Side-chain substitutions in a minibinder against an anti-sigma factor antagonist

A site that mixes nonpolar and charged groups poses a problem of balance: burying hydrophobic surface is favorable, but stripping water from a charge is costly unless a partner replaces it. The target here, an anti-sigma factor antagonist from Streptosporangiales, presented such a mixture on its helices and loops.

Target sequence: MTLIDTAPLGGATASAPAGSALTLIHLCGDIDIFTTSQLRQRLLDALDYSTGLLVLNLSQVTFCGAGGLGVLIGVQGRARARGITLALTGVPLRVARLLRITGLDRRLPIMA

Starting binder sequence: MKKLTKKELREGLEYLYSIAKKLYNKQKNRDADLAYFIKEIMKILKIMLYLLENVPSLFDALQEEYYDMKAFYDFAKDAIEKLINN

Predicted structure:
Amino acid sequence: MTLIDTAPLGGATASAPAGSALTLIHLCGDIDIFTTSQLRQRLLDALDYSTGLLVLNLSQVTFCGAGGLGVLIGVQGRARARGITLALTGVPLRVARLLRITGLDRRLPIMA
Amino acid sequence: MKKLTKKELREGLEYLYSIAKKLYNKQKNRDADLAYFIKEIMKILKIMLYLLENVPSLFDALQEEYYDMKAFYDFAKDAIEKLINN
């Protein structure tokens, strides 16, 4: 079963049937000090209804700051503890380079 | 996560700023995209330090953001040290 969620950052949304093998979340806008708390909560909520793969589409993300990357690291740890793979798609080239330089691309696989 | 005093939070933010500044100085003539990312980190840290001293009601929010930034730093520490020292 495939779920697509396109809500803007800043809202927590429970939008998938329980036990979904694939959850797809589309992110947009800036990931910064004003939005990271909502991002964290939205991703933690998504973990509650994911059972296999949680994919974040970053194609409409305009900026991702260090706090946002910290949120992703924390959520990835929780996903791993539950046997859920957290992966990224649509990663802008600048963001992908940052992930590679820091080694974070090894924790957060980038799907083509 | 540990609840910080105001002094501890200020010192943590200042430490992250000092690291970001060293990395920025190393990268500004080598990698413009990375330098831009680091400069944005420095701007945010300065804003957080200003708010910490002038808006007490934001303390908990500032602490939360600090811990998110620190989680990234802790993960990337080895890569950051290599970039500063090369």

This 86-residue minibinder faced the target mainly through its second and third helices. All structures and binding effects described here were computed, and none was measured at the bench. Each mutant was made from, and compared with, the template, meaning the best design up to that point.

1. Phe37Arg, in the binder's second helix, was predicted to weaken binding greatly. In the template, the phenyl ring lay against target Gly65, Ala66 and Leu98, whereas the mutant could not be placed reliably on the target. These nonpolar neighbors probably offered a charged guanidinium group nothing in exchange for its lost water.

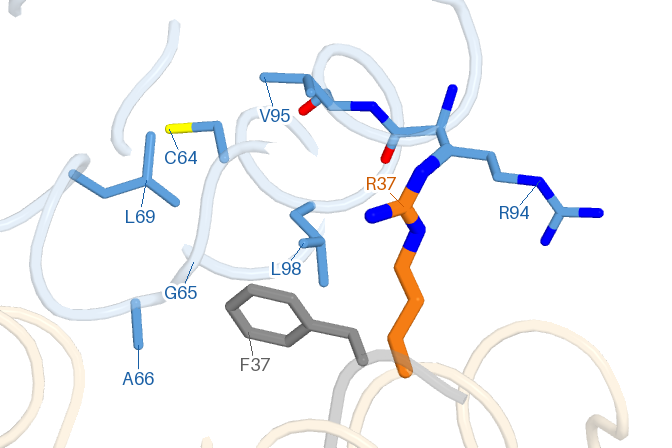
Phe37Arg is shown near target Gly65, Ala66 and Leu98, with the old side chain in gray, the new one in orange and target residues in blue. In every panel, a dashed line is a polar contact in that particular model; a bond that most other predictions lack is treated as absent in the text.

2. Computed binding also went down sharply with Phe37Leu. No dependable model of the complex emerged to show whether leucine could reach target Gly65, Ala66 and Leu98. Since leucine is nonpolar too, the result suggested that this patch needed the size or flat shape of the ring as well as its hydrophobicity.

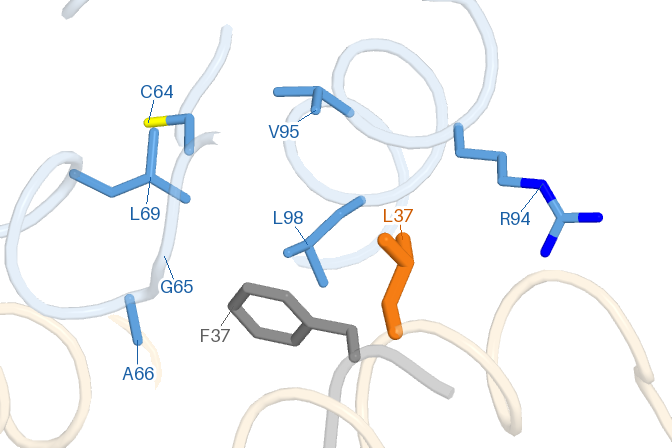
Phe37Leu is shown with target Gly65, Ala66, Leu69 and Leu98.

3. Tyr36Phe, in the second helix, left predicted binding about the same. Tyrosine had only grazed target Phe63, and the ring without its hydroxyl rested against target Arg94 instead. One peripheral contact appeared to be worth about as much as the other, and the template kept tyrosine.

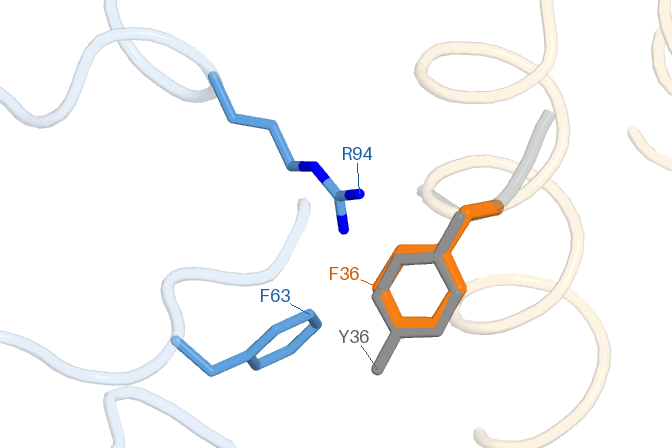
Tyr36Phe is shown with target Phe63 and Arg94.

4. In the third helix, Phe72Ala was expected to reduce affinity severely. The ring had been seated among target Ala66, Leu69, Ile73 and Thr102, and without it the binder's placement became uncertain. A methyl group cannot span that surface, so the substitution probably emptied part of the interface's hydrophobic core.

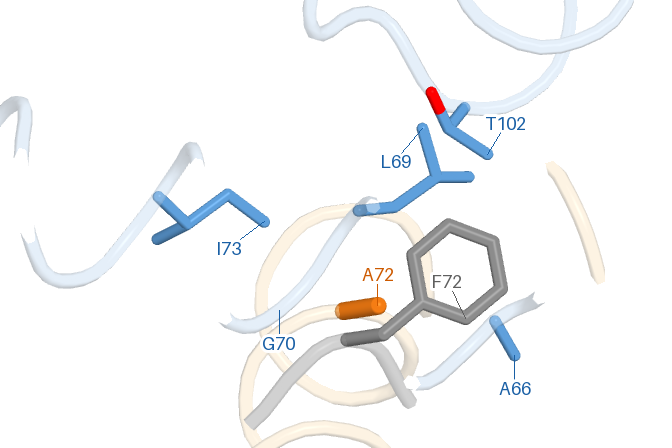
Phe72Ala is shown with target Ala66, Leu69, Ile73 and Thr102.

5. Phe75Leu, a turn further along the third helix, was predicted to weaken binding greatly. Phenylalanine had touched target Ile73, Gly103, Leu104 and Arg107, but the mutant gave no trustworthy bound structure. Branched leucine may have fitted poorly where a flat ring had lain beside both nonpolar groups and an arginine.

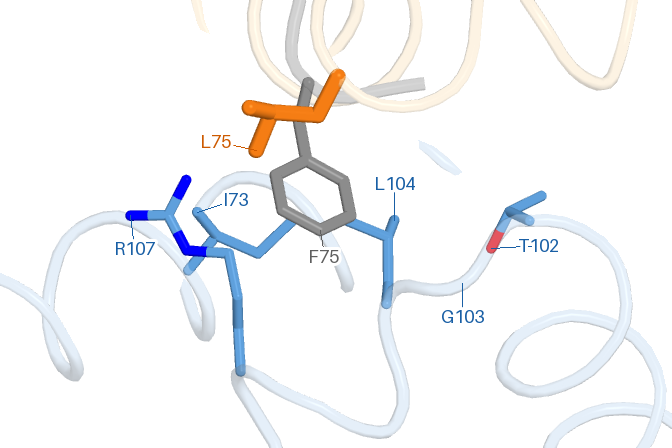
Phe75Leu is shown with target Ile73, Gly103, Leu104 and Arg107.

6. With Phe75Asn, computed binding hardly moved, and the template was retained. Asparagine stayed in contact with target Ile73 and Leu104 and formed a hydrogen bond to Arg107, while binder Phe72 exchanged target Thr102 for Leu104. The hydrogen bond, which a leucine side chain cannot make, plausibly compensated for the missing ring.

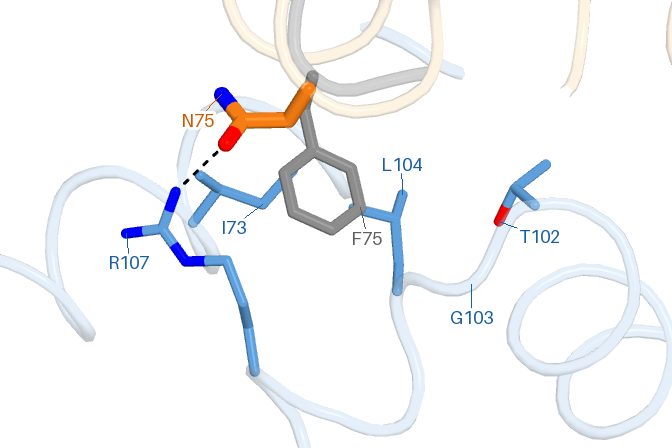
Phe75Asn is shown with target Ile73, Leu104 and Arg107.

7. Phe75Asp was expected to hurt binding badly. The ring's contacts around target Ile73 and Leu104 gave way to a complex too uncertain to interpret. Although aspartate resembles asparagine in shape and could in principle pair with target Arg107, its full charge was probably too costly to bury beside those nonpolar residues.

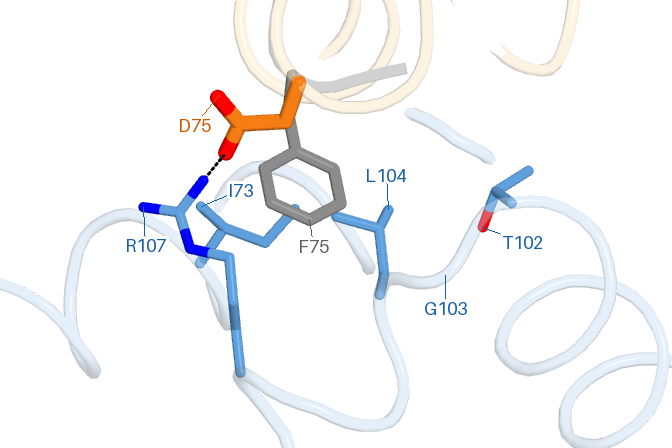
Phe75Asp is shown with target Ile73, Leu104 and Arg107.

8. Tyr36Glu made no appreciable difference to predicted affinity and was not kept. The tyrosine's faint contact with target Phe63 disappeared, and glutamate found no lasting partner. Together with Tyr36Phe, this suggested that binder position 36 contributed little in this template.

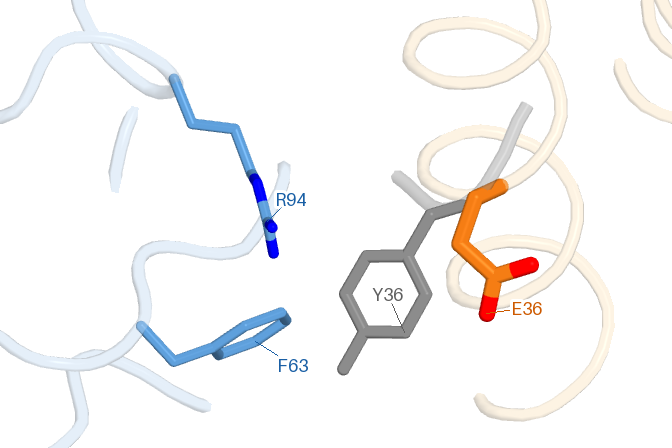
Tyr36Glu is shown with target Phe63 and Arg94.

9. Glu40Arg, in the second helix, was predicted to strengthen binding greatly. Arginine preserved the glutamate's contact with target Phe63 and added a salt bridge to target Asp30. Binder Tyr36 and Phe37 also settled against Phe63, although Phe37 lost touch with target Ala66. The likely explanation was charge complementarity, since a positive side chain now faced the target loop carrying Asp30 and Asp32. This mutant became the template.

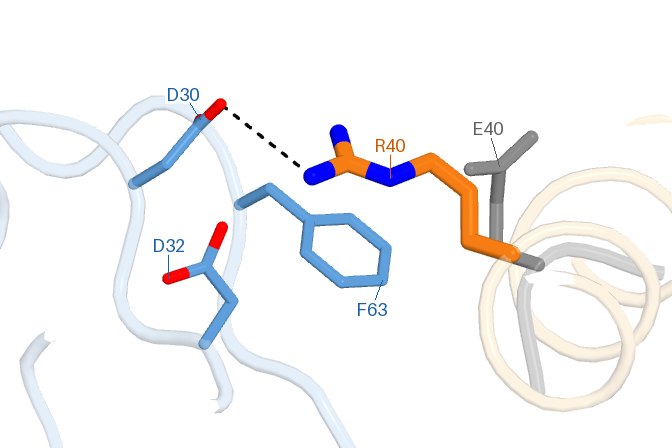
Glu40Arg is shown with target Asp30, Asp32 and Phe63.

10. Asp68Asn, in the third helix, left computed binding essentially unchanged and was not adopted. The amide remained against target Gly67 and Val71 but gave up the salt bridge to target Arg40, and binder Glu64 lost its packing against that arginine. The bridge from position 68 thus seemed dispensable, as ion pairs can be when water competes for them.

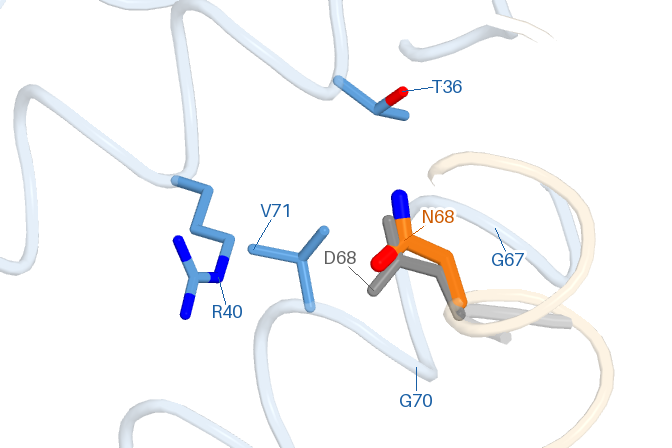
Asp68Asn is shown with target Arg40, Gly67 and Val71.

11. Ile44Phe, in the second helix, was expected to reduce affinity. Isoleucine had made no persistent target contact in this template, whereas the ring reached target Asp32. Meanwhile, binder Tyr36 lost target Phe63, and binder Phe37 lost target Leu69. A bulky nonpolar group beside a carboxylate was probably a poor trade for that packing.

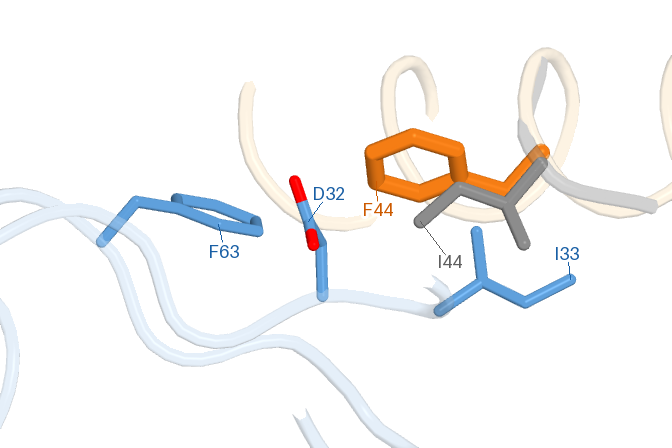
Ile44Phe is shown with target Asp32, Ile33 and Phe63.

12. Computed binding went up with Ile41Phe, also in the second helix. Both side chains touched target Ala66, and the new contacts arose elsewhere: binder Phe37 regained Ala66, binder Ile44 met target Ile33, and binder Glu65 rested against target Thr36. The larger ring may have improved the seating of the surrounding interface. It joined Glu40Arg in the template.

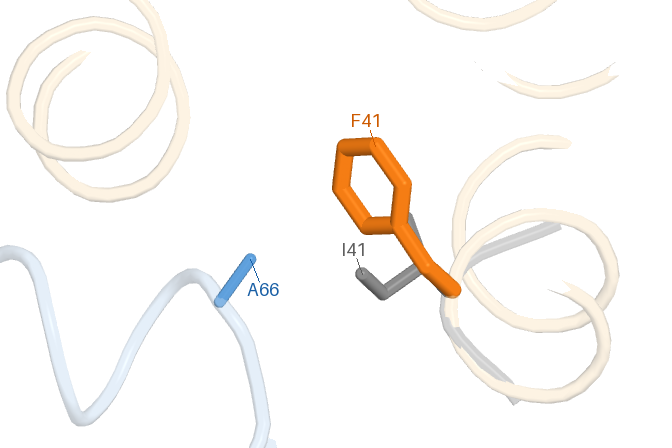
Ile41Phe is shown with target Ala66.

13. Glu64Lys, in the third helix, was predicted to leave affinity much as it was. Glutamate had formed a hydrogen bond to target Ser37 and a salt bridge to target Arg40, while lysine only brushed the arginine. Tolerance of a charge reversal suggested that these contacts added little net stability, perhaps because the flexible lysine could turn toward water. The template kept glutamate.

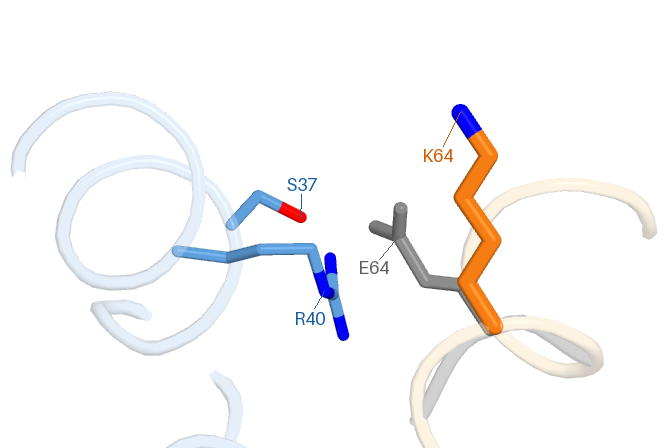
Glu64Lys is shown with target Ser37 and Arg40.

14. Phe72Gln sent computed binding steeply down. The ring had contacted target Ala66, Leu69, Ile73 and Thr102, and no reliable arrangement was found with glutamine in its place. Glutamine is longer than alanine but polar, so both results were consistent with a need for a large hydrophobic group here.

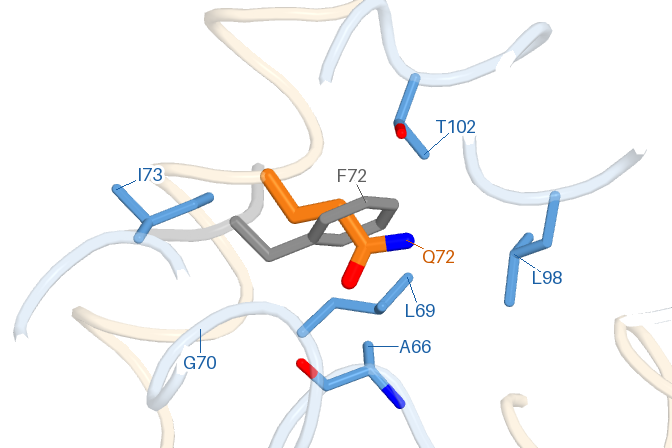
Phe72Gln is shown with target Ala66, Leu69, Ile73 and Thr102.

15. Near the end of the third helix, Leu83Glu was expected to hurt binding. Leucine had made only glancing contact with target Ile101, and glutamate made no consistent contact at all. So small a change at the interface did not explain the result.

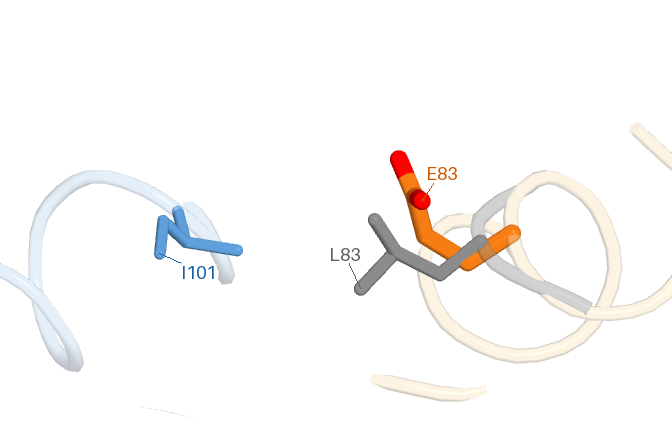
Leu83Glu is shown with target Ile101.

16. Predicted affinity held roughly steady with Asp68His, which was not carried forward. Histidine still lay against target Gly67 and Val71, but the salt bridges to target Arg40 from binder positions 68 and 64 were lost, along with Glu64's packing on it. This supported the inference that pairing with that arginine was optional.

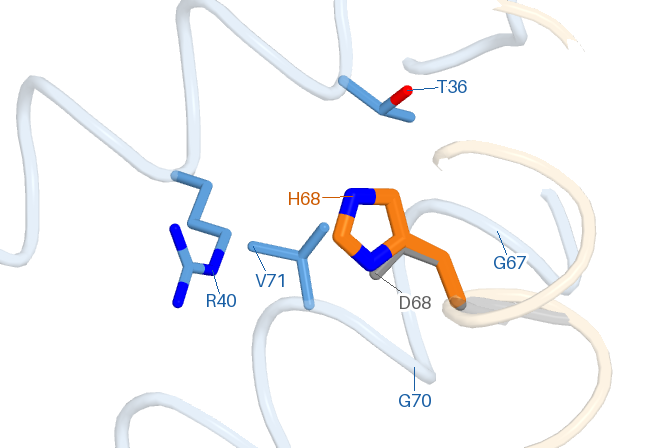
Asp68His is shown with target Arg40, Gly67 and Val71.

17. Asp68Thr was predicted to weaken binding. Threonine replaced the salt bridge to target Arg40 with a hydrogen bond and touched target Gly70 as well as Gly67 and Val71, while binder Glu64 lost its hydrogen bond to target Ser37. Loss of charge was an unlikely cause, since asparagine and histidine had been tolerated. The contacts gave no clear answer, although threonine's branched beta carbon may have suited the helix poorly.

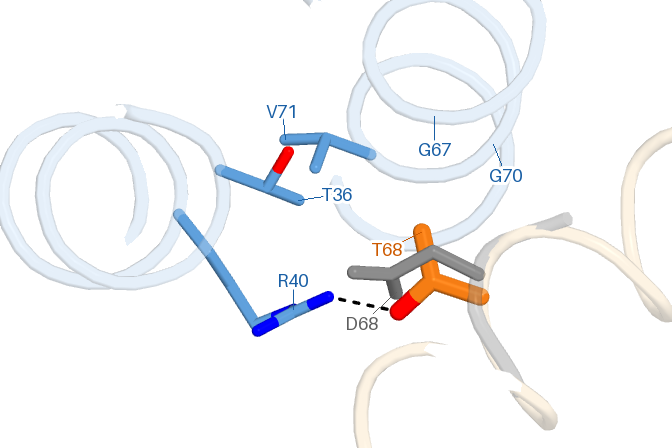
Asp68Thr is shown with target Arg40, Gly67, Gly70 and Val71.

18. Asp33Leu, early in the second helix, was expected to reduce affinity greatly. In this template, aspartate formed salt bridges to target Arg94 and Arg97. Leucine touched both arginines and target Leu93 but could not balance their charge. Packing was also lost between binder Phe37, Ile44 and Glu65 and target Leu69, Ile33 and Thr36, respectively. The ion pairs therefore appeared to help hold the wider interface in position.

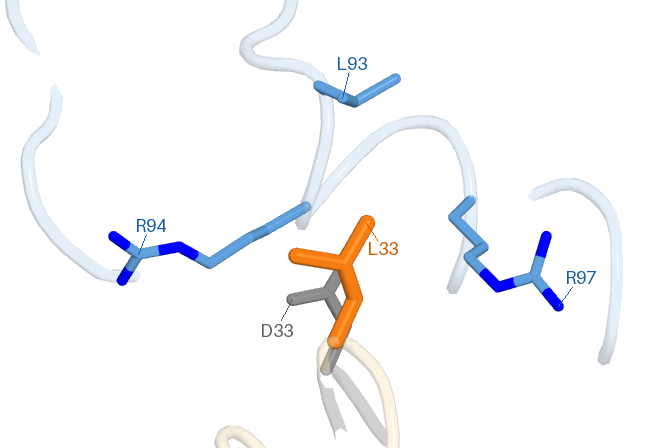
Asp33Leu is shown with target Leu93, Arg94 and Arg97.

19. With Ile44Glu, computed binding went up sharply. Isoleucine had by now been resting against target Asp32 and Ile33. Glutamate kept the Ile33 contact and accepted a hydrogen bond from that residue's backbone, and binder Ile47 also reached Ile33. These gains apparently outweighed the like charge of nearby Asp32, the loss of binder Glu64's hydrogen bond to target Ser37, and the loss of binder Phe72's contact with target Ile73. The substitution was kept.

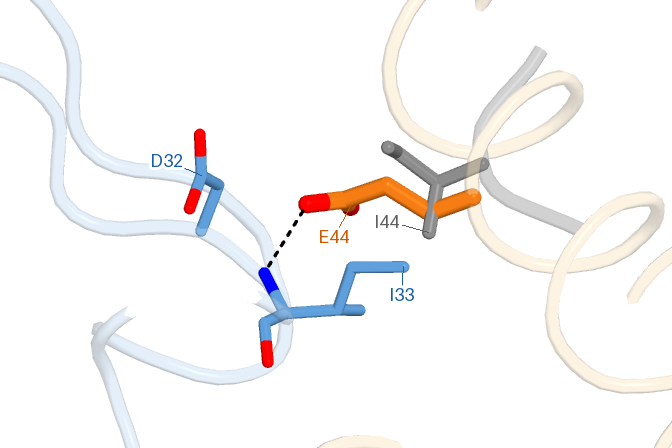
Ile44Glu is shown with target Asp32 and Ile33.

The best design in the series was Glu40Arg + Ile41Phe + Ile44Glu. It was predicted to bind far more strongly than the starting design, and its interface was modelled with confidence.

Final binder sequence: MKKLTKKELREGLEYLYSIAKKLYNKQKNRDADLAYFIKRFMKELKIMLYLLENVPSLFDALQEEYYDMKAFYDFAKDAIEKLINN

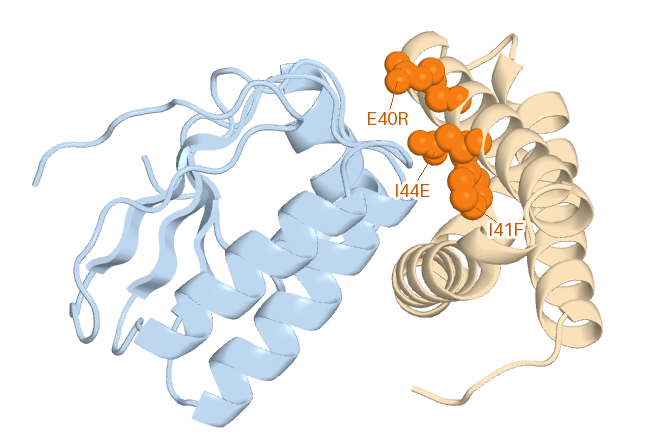
The whole final complex is shown with the target in pale blue, the binder in pale orange and the side chains that differ from the start as orange spheres.

Against this target, the predictions favored an aromatic core, with binder Phe37 against target Gly65, Ala66 and Leu98, and binder Phe72 against target Ala66, Leu69 and Thr102. Phenylalanine was also preferred to isoleucine at binder position 41, beside Ala66. Binder position 75 accepted either phenylalanine or an asparagine that hydrogen-bonded to target Arg107.

Around that core, the predictions favored specific polar partners on the binder: aspartate at 33 near target Arg94 and Arg97, arginine at 40, which bridged to both target Asp30 and Asp32 in the final model, and glutamate at 44 for the backbone of target Ile33. Binder positions 36 and 64 tolerated the changes tried, and 68 did not need its charge.

The binder substitutions that the predictions argued against were arginine or leucine at 37, alanine or glutamine at 72, leucine or aspartate at 75, and leucine at 33, followed less severely by phenylalanine at 44, threonine at 68 and glutamate at 83. Overall, they favored rings over the target's nonpolar center, with charges placed where a complementary side chain or backbone group could meet them.